Designing a minibinder against a Weissella kandleri EIIB protein

The binder covers a surface of the PTS EIIB type-3 domain-containing protein from Weissella kandleri where loops meet short stretches of helix. Methionines, leucines and aromatic rings lie there among polar side chains and exposed backbone groups. The binder is a 74-residue chain that lays two helices across this patch.

Target sequence: MADQRVMLVGVPGLSTTLFMEDLKSTAKQQGHFYEISIVSTDQLADALSDVQPEVVLALPMVAYQWDTINQVLDQHDLPGALLDMHEFGNIQQEKLVNLIENLTA

Starting binder sequence: NIEKIEEKIKQLIRLLIYYLLEVIESVEEYEEEHPEEEDEDDEEEFEKQMEYFTEQFIEAFGELLEELIEEINQ

Predicted structure:
């Protein structure tokens, strides 16, 4: 069973699929089982009504919309963060798992 | 030292691959959603998004490249 539901805000595609699989794998190595979904910025408010994530992470492609994204998260009392290119590129994945766990603690 | 240099090279390659894939996929999605008649505001917004994303990549890639150069020199 998943112990965290993580929602990404970004552009669905192969790059984000690879990111999601790498994040799941890194988390599993640390004993965490993530269920990860991805939505666009426009879909975020509707998705939060249907899916109940514990944390929302904005990917670098949507960084220019971060203020809008963060406002929606505040309205739903959800923790979130904007990821930078190092985190997206799977360079610092242990730090990302730590960030997620800290945000959801 | 050689192991650290190899790891930095792998990080640079990985970042480049993720950047290129995301750019390609974003362009393909944009073209599918915008047929022959485009709204100038939608096109300008997409260009700003891509420009901002590219600037973020250049900054991160440059930082990793500087780290690689430092590792080679030390």

In the starting design, helix 1 runs past target residues Gly13 to Asp22 and Phe88 to Ile91. Helix 2 crosses the target loop from Pro60 to Tyr64 and reaches target Met85 and His86. All structures and binding effects described here are computed predictions, not measurements. Every mutation is in the binder, and each mutant is built on the best design so far and compared with it.

Once Glu70Asp is introduced, predicted binding is neither tighter nor weaker. This position, near the end of helix 2, makes no lasting contact with the target with either acid. The starting design is kept.

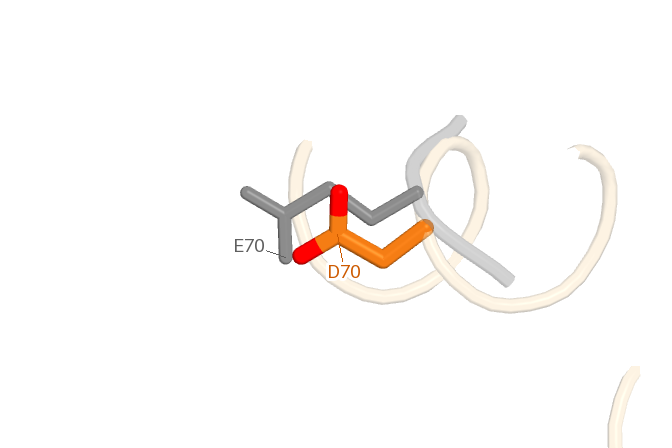
Glu70Asp, with no target residue near enough to draw; close-ups show old side chains in gray, new ones in orange and target residues in blue. Here and below, any dashes link polar atoms that lie close in one sampled model; a bond that most other predictions lack is treated as absent in the text.

Predicted binding strength for Glu22Arg + Glu25Ala + Glu45Asp + Tyr52Leu is lower than for the starting design. Binder Glu22 and Glu25 originally hydrogen-bond to target Ser15, while binder Glu45 and Tyr52 touch target Tyr64 and Ala63, respectively. The mutant cannot be placed reliably on the target. Lost hydrogen bonds are a plausible cause, but no single mutation can be blamed.

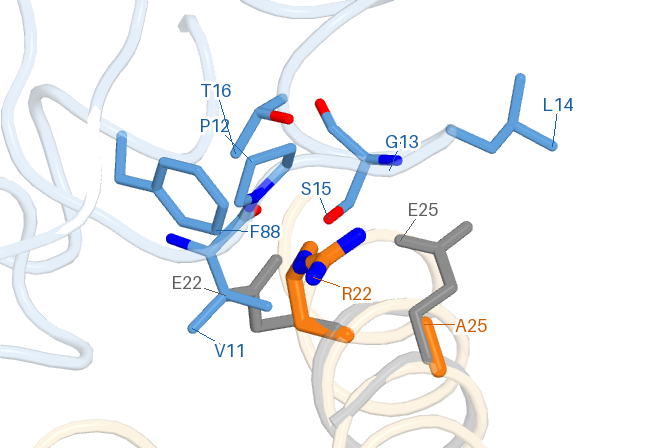
Glu22Arg and Glu25Ala, overlaid on the earlier design's pose, near target Gly13, Leu14 and Ser15.

Against the target, Ser26Ile makes for a far better binder in the prediction. The small serine on helix 1 scarcely reaches target Val11 and Met61, whereas isoleucine rests against both. Covering these nonpolar side chains probably explains the gain. Elsewhere, binder Lys48 meets target Tyr64 and binder Gln56 meets target Pro60, though binder Glu25 loses hydrogen bonds. This mutant becomes the best design so far.

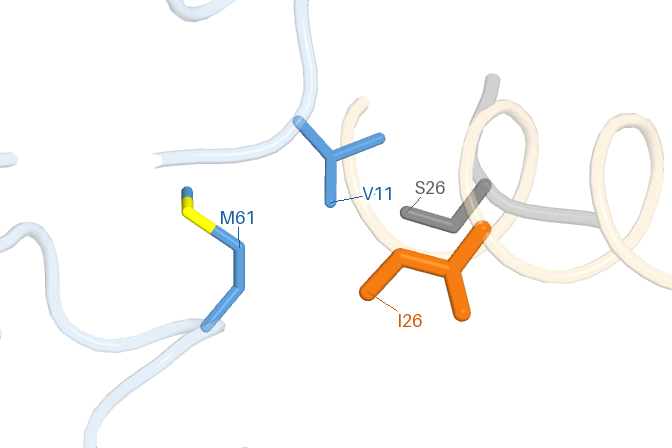
Ser26Ile with target Val11 and Met61.

By the model's reckoning, Leu64His binds about as well as the best design so far. Both side chains lie against target His86 from helix 2. New hydrogen bonds from binder Gln11 to the target backbone bring no evident benefit, and leucine stays.

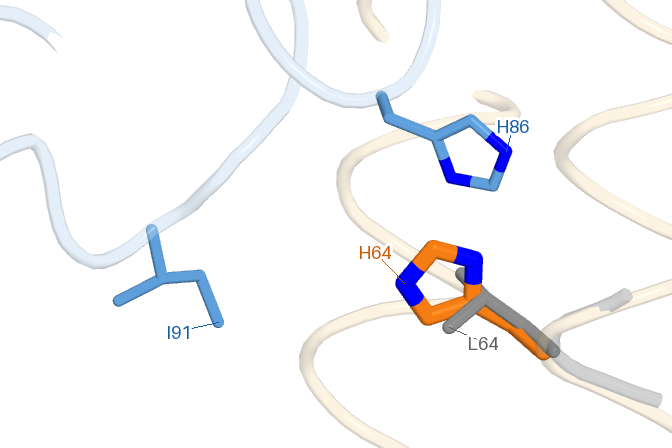
Leu64His with target His86 and Ile91.

With Glu63Pro in helix 2, the binder is expected to hold about as tightly as before. The glutamate's hydrogen bond to target His86 disappears, as does binder Leu64's contact there, while binder Tyr52 gains target Ala63. Proline usually disturbs a helix, so this edge of the interface appears forgiving. The mutation is not kept.

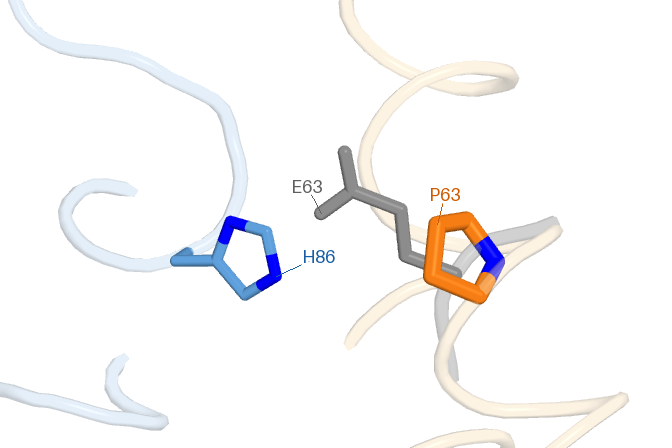
Glu63Pro with target His86.

Computed binding strength for Phe57Arg is far lower than for the best design so far. The phenylalanine on helix 2 lies against target Met85, and the mutant has no dependable bound arrangement. A charged group is probably a poor replacement for a ring beside methionine.

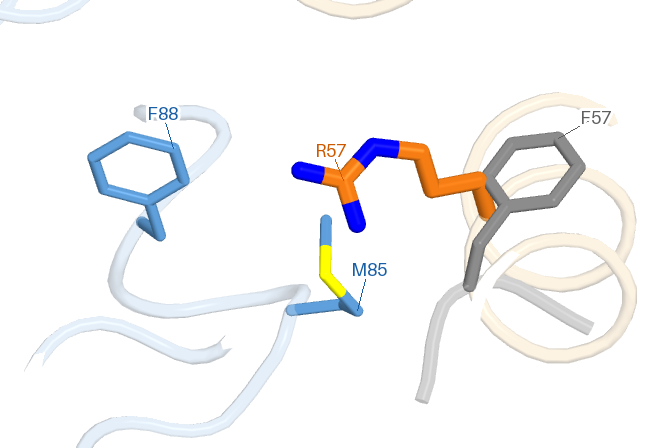
Phe57Arg with target Met85 and Phe88.

Ala60Asn makes for a much worse predicted binder. The alanine on helix 2 touches target Met85 and His86; asparagine keeps both contacts and adds hydrogen bonds to that histidine. The contacts do not explain the loss, although fitting a larger, polar group into a close space may be costly.

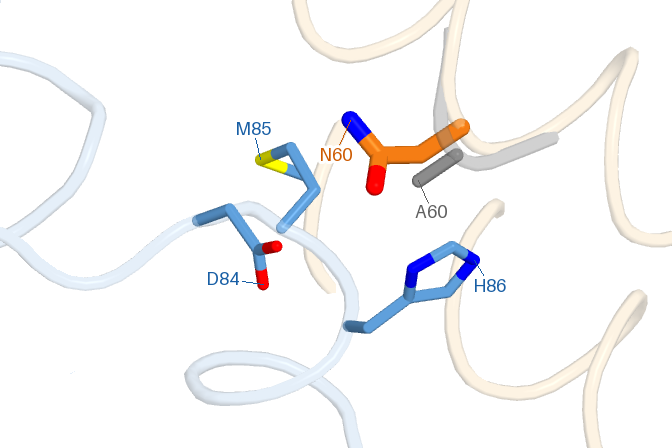
Ala60Asn with target Asp84, Met85 and His86.

The model rates Glu29Met about level with the best design so far. On helix 1, methionine settles against target Val11, which glutamate only grazes. This added nonpolar contact brings no clear advantage, so glutamate remains.

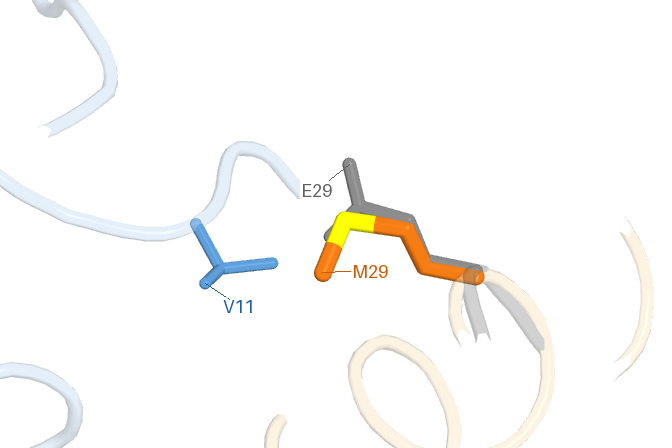
Glu29Met with target Val11.

Once Phe53Ile is introduced, predicted binding becomes far weaker. The phenylalanine on helix 2 spans target Pro60, Met61 and Met85, and with isoleucine the binder's placement is uncertain. Being hydrophobic seems insufficient here: a smaller, branched side chain probably cannot cover what the flat ring does.

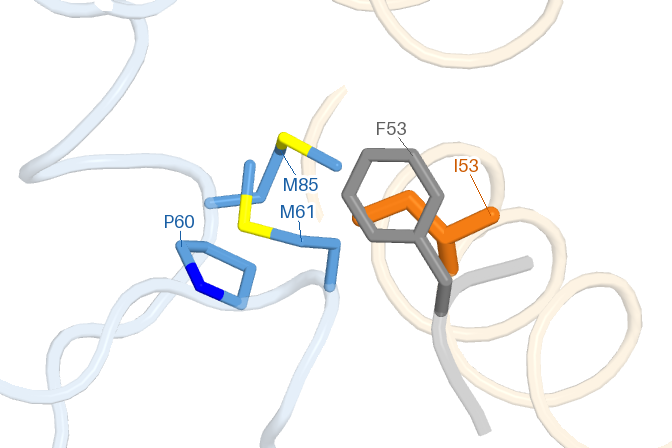
Phe53Ile with target Pro60, Met61 and Met85.

Modelled affinity for Glu22His falls far below that of the best design so far. The glutamate on helix 1 hydrogen-bonds to target Ser15 and leans on target Met61. No trustworthy complex emerges for histidine, whose rigid ring may fit badly where a flexible acid is accommodated.

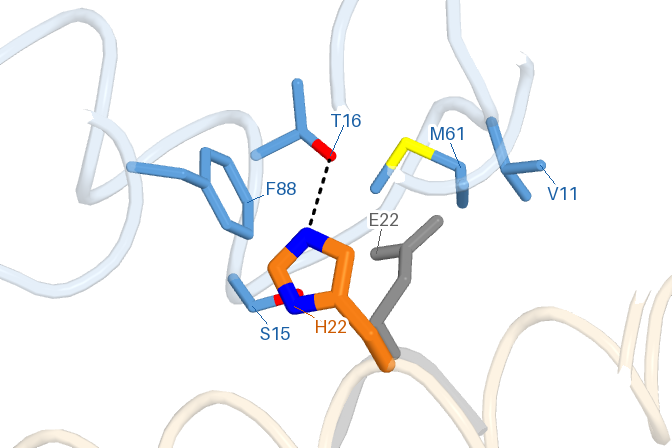
Glu22His with target Ser15, Thr16 and Met61.

Against the target, Gln49Met is predicted to make a worse binder. The glutamine on helix 2 hydrogen-bonds to the backbone of target Met61 and touches target Tyr64. Methionine contacts target Val11, Met61 and Tyr64 but cannot form that bond, which suggests the bond is worth more than the wider nonpolar contact.

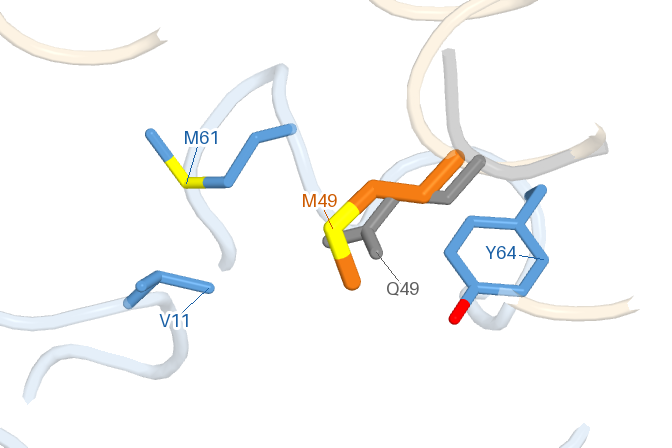
Gln49Met with target Val11, Met61 and Tyr64.

By the model's reckoning, Phe53Asp is a far weaker binder than the best design so far. Aspartate hardly reaches target Pro60, Met61 and Met85, which the ring covers, and binder Phe57 also loses contact with target Met85. New hydrogen bonds from helix 1 apparently cannot compensate for uncovering this nonpolar patch.

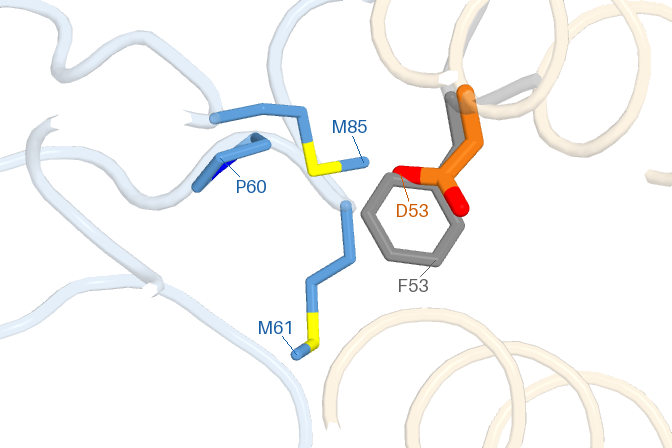
Phe53Asp with target Pro60, Met61 and Met85.

Once Gln56Met is introduced, the binder is predicted to bind more tightly. Glutamine at this helix 2 position touches only target Pro60, while methionine also reaches target Ala63 and Asp84. Its flexible, nonpolar chain probably suits the proline and alanine better. The mutation joins Ser26Ile in the best design so far.

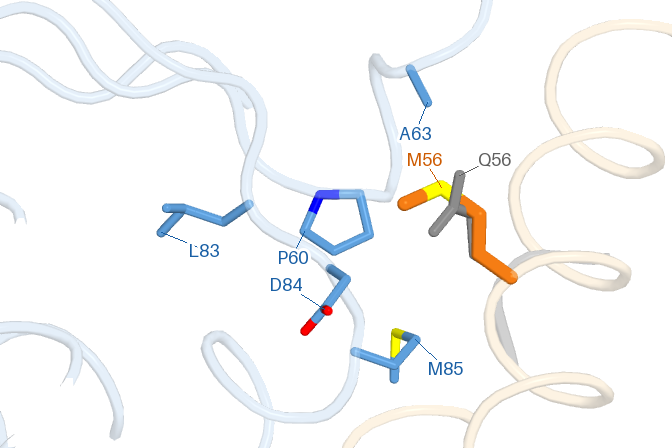
Gln56Met with target Pro60, Ala63 and Asp84.

Predicted binding strength for Tyr18Asn + Leu21Asn + Gln49Met + Tyr52Leu is far lower than for the best design so far. Binder Tyr18 contacts target Phe19, Phe88 and Gly89 and hydrogen-bonds to target Asp22; asparagine retains only the glycine contact. Binder position 21 loses target Leu14, and binder position 49 loses its hydrogen bond, while binder Leu52 keeps the tyrosine's partners. Reduced nonpolar cover on helix 1 probably contributes, but the effects cannot be separated.

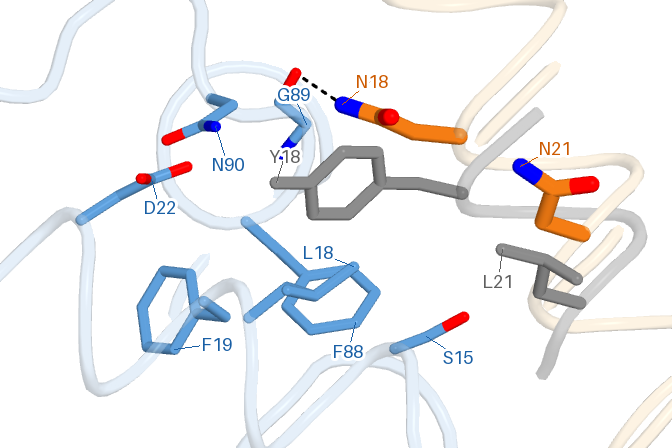
Tyr18Asn and Leu21Asn with target Ser15, Phe19, Asp22, Phe88 and Gly89.

Glu29Gln makes for an essentially unchanged binder in the prediction. Acid and amide alike only brush target Val11, so the charge at this position seems to matter little. Glutamate is retained.

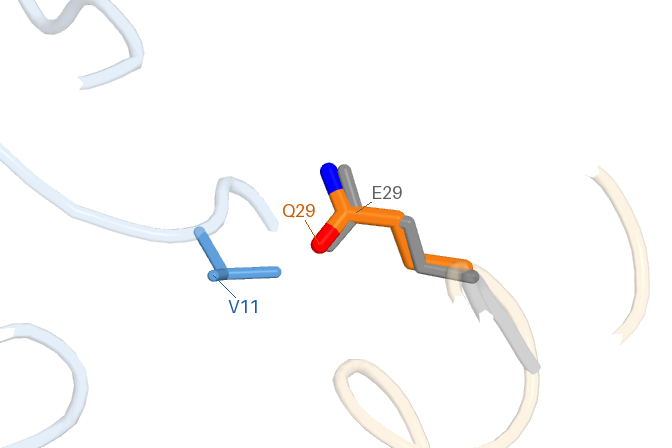
Glu29Gln with target Val11.

The model finds Tyr19Gln a much weaker binder than the best design so far. Neither side chain on helix 1 does more than skim target Met85, so direct contacts do not account for the result. However, binder Tyr18 loses target Phe19 and binder Phe57 loses target Met85, suggesting that the ring at position 19 supports other interface residues.

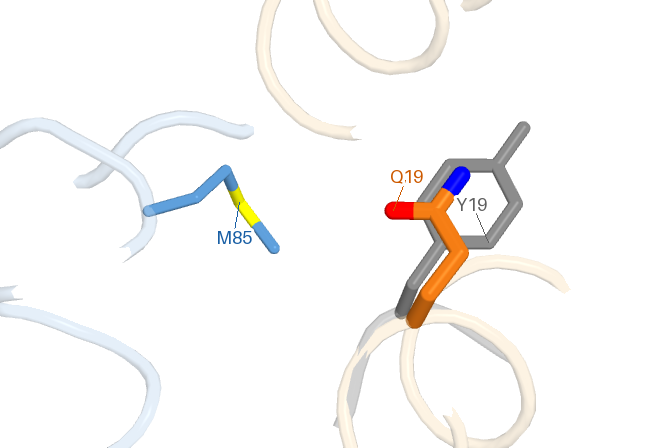
Tyr19Gln with target Met85.

With Glu22Gly + Glu25Asp + Tyr52Val + Ile58Glu, predicted binding becomes tighter. Binder Glu25 by now touches only target Gly13, whereas the shorter aspartate also hydrogen-bonds to the backbone of target Leu14 and Ser15 and to that serine's side chain. Backbone amides at the start of a helix are natural partners for a carboxylate.

Binder Gly22 gives up the glutamate's bond to target Ser15, binder Val52 keeps contact with target Ala63 and Tyr64, and binder position 58 remains off the interface. Binder Phe53 now also reaches target Phe88. Smaller side chains may let the helices sit closer, but no one mutation can take the credit. All four are carried forward.

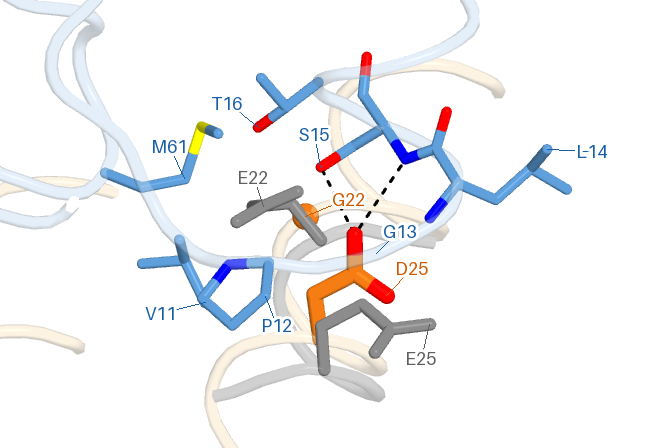
Glu25Asp and Glu22Gly with target Gly13, Leu14, Ser15 and Met61.

Computed binding strength for Tyr18Phe seems level with the best design so far. Phenylalanine preserves the contacts with target Leu18, Phe19, Phe88 and Gly89 but lacks the hydrogen bond to target Asp22. The ring therefore appears to matter more than the hydroxyl. Tyrosine stays.

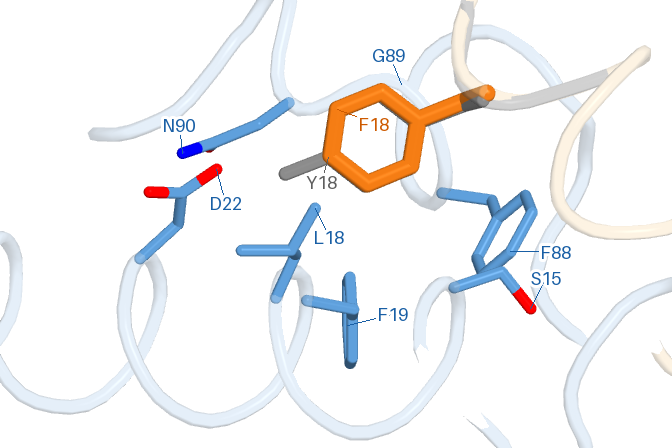
Tyr18Phe with target Leu18, Phe19, Asp22 and Phe88.

Against the target, Tyr18Phe + Asp41Glu + Gln49Met + Met56Gln makes for a worse predicted binder. Binder Phe18 keeps the ring contacts, and binder position 41 has no stable target partner. Binder Met49 again trades a hydrogen bond for nonpolar contact, and binder Gln56 lets go of target Ala63. The earlier single mutants point to these two as the likely causes, though this combination does not isolate them.

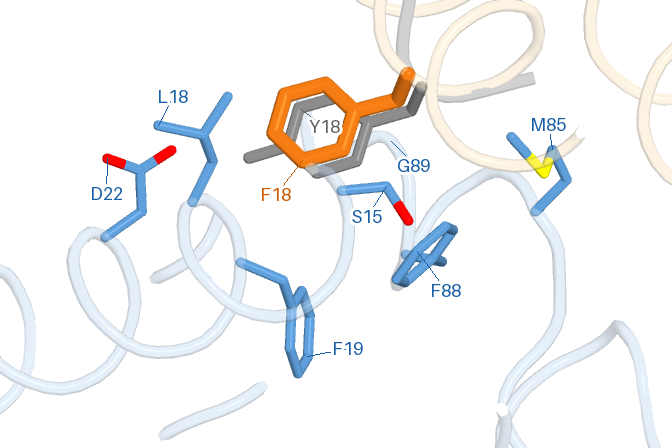
Tyr18Phe in the combined mutant, with target Leu18, Phe19, Asp22, Met85 and Phe88.

The best design overall carries Glu22Gly + Glu25Asp + Ser26Ile + Tyr52Val + Gln56Met + Ile58Glu. It is predicted to bind far better than the starting design, and its interface is modelled with confidence.

Final binder sequence: NIEKIEEKIKQLIRLLIYYLLGVIDIVEEYEEEHPEEEDEDDEEEFEKQMEVFTEMFEEAFGELLEELIEEINQ

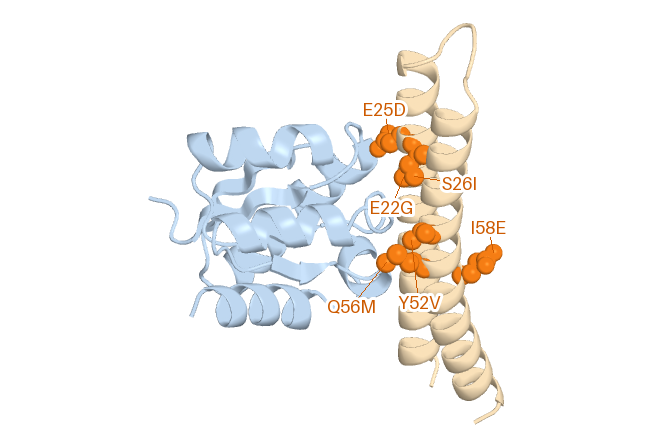
The final complex, with the target in pale blue, the binder in pale orange and side chains that differ from the start as orange spheres.

The predictions favor a binder that covers the target's nonpolar patch around Pro60, Met61 and Met85. On the binder, this means phenylalanines at 53 and 57, flanked by isoleucine at 26 and methionine at 56. They also favor an aromatic ring at binder position 18, with or without a hydroxyl, against target Phe19 and Phe88, and tyrosine at binder position 19, probably as support. The favored polar contacts involve the target backbone: binder Gln49 bonds to target Met61, and binder Asp25, tested only in combination, bonds to target Leu14 and Ser15.

In the binder, the predictions argue against a charge at 53 or 57, a smaller branched residue at 53, asparagine in place of the small Ala60, and methionine in place of Gln49. Binder position 22 accepts glutamate or, in combination, glycine, but histidine is disfavored and arginine is suspect. The substitutions tried at binder positions 29, 63, 64 and 70 change predicted binding little.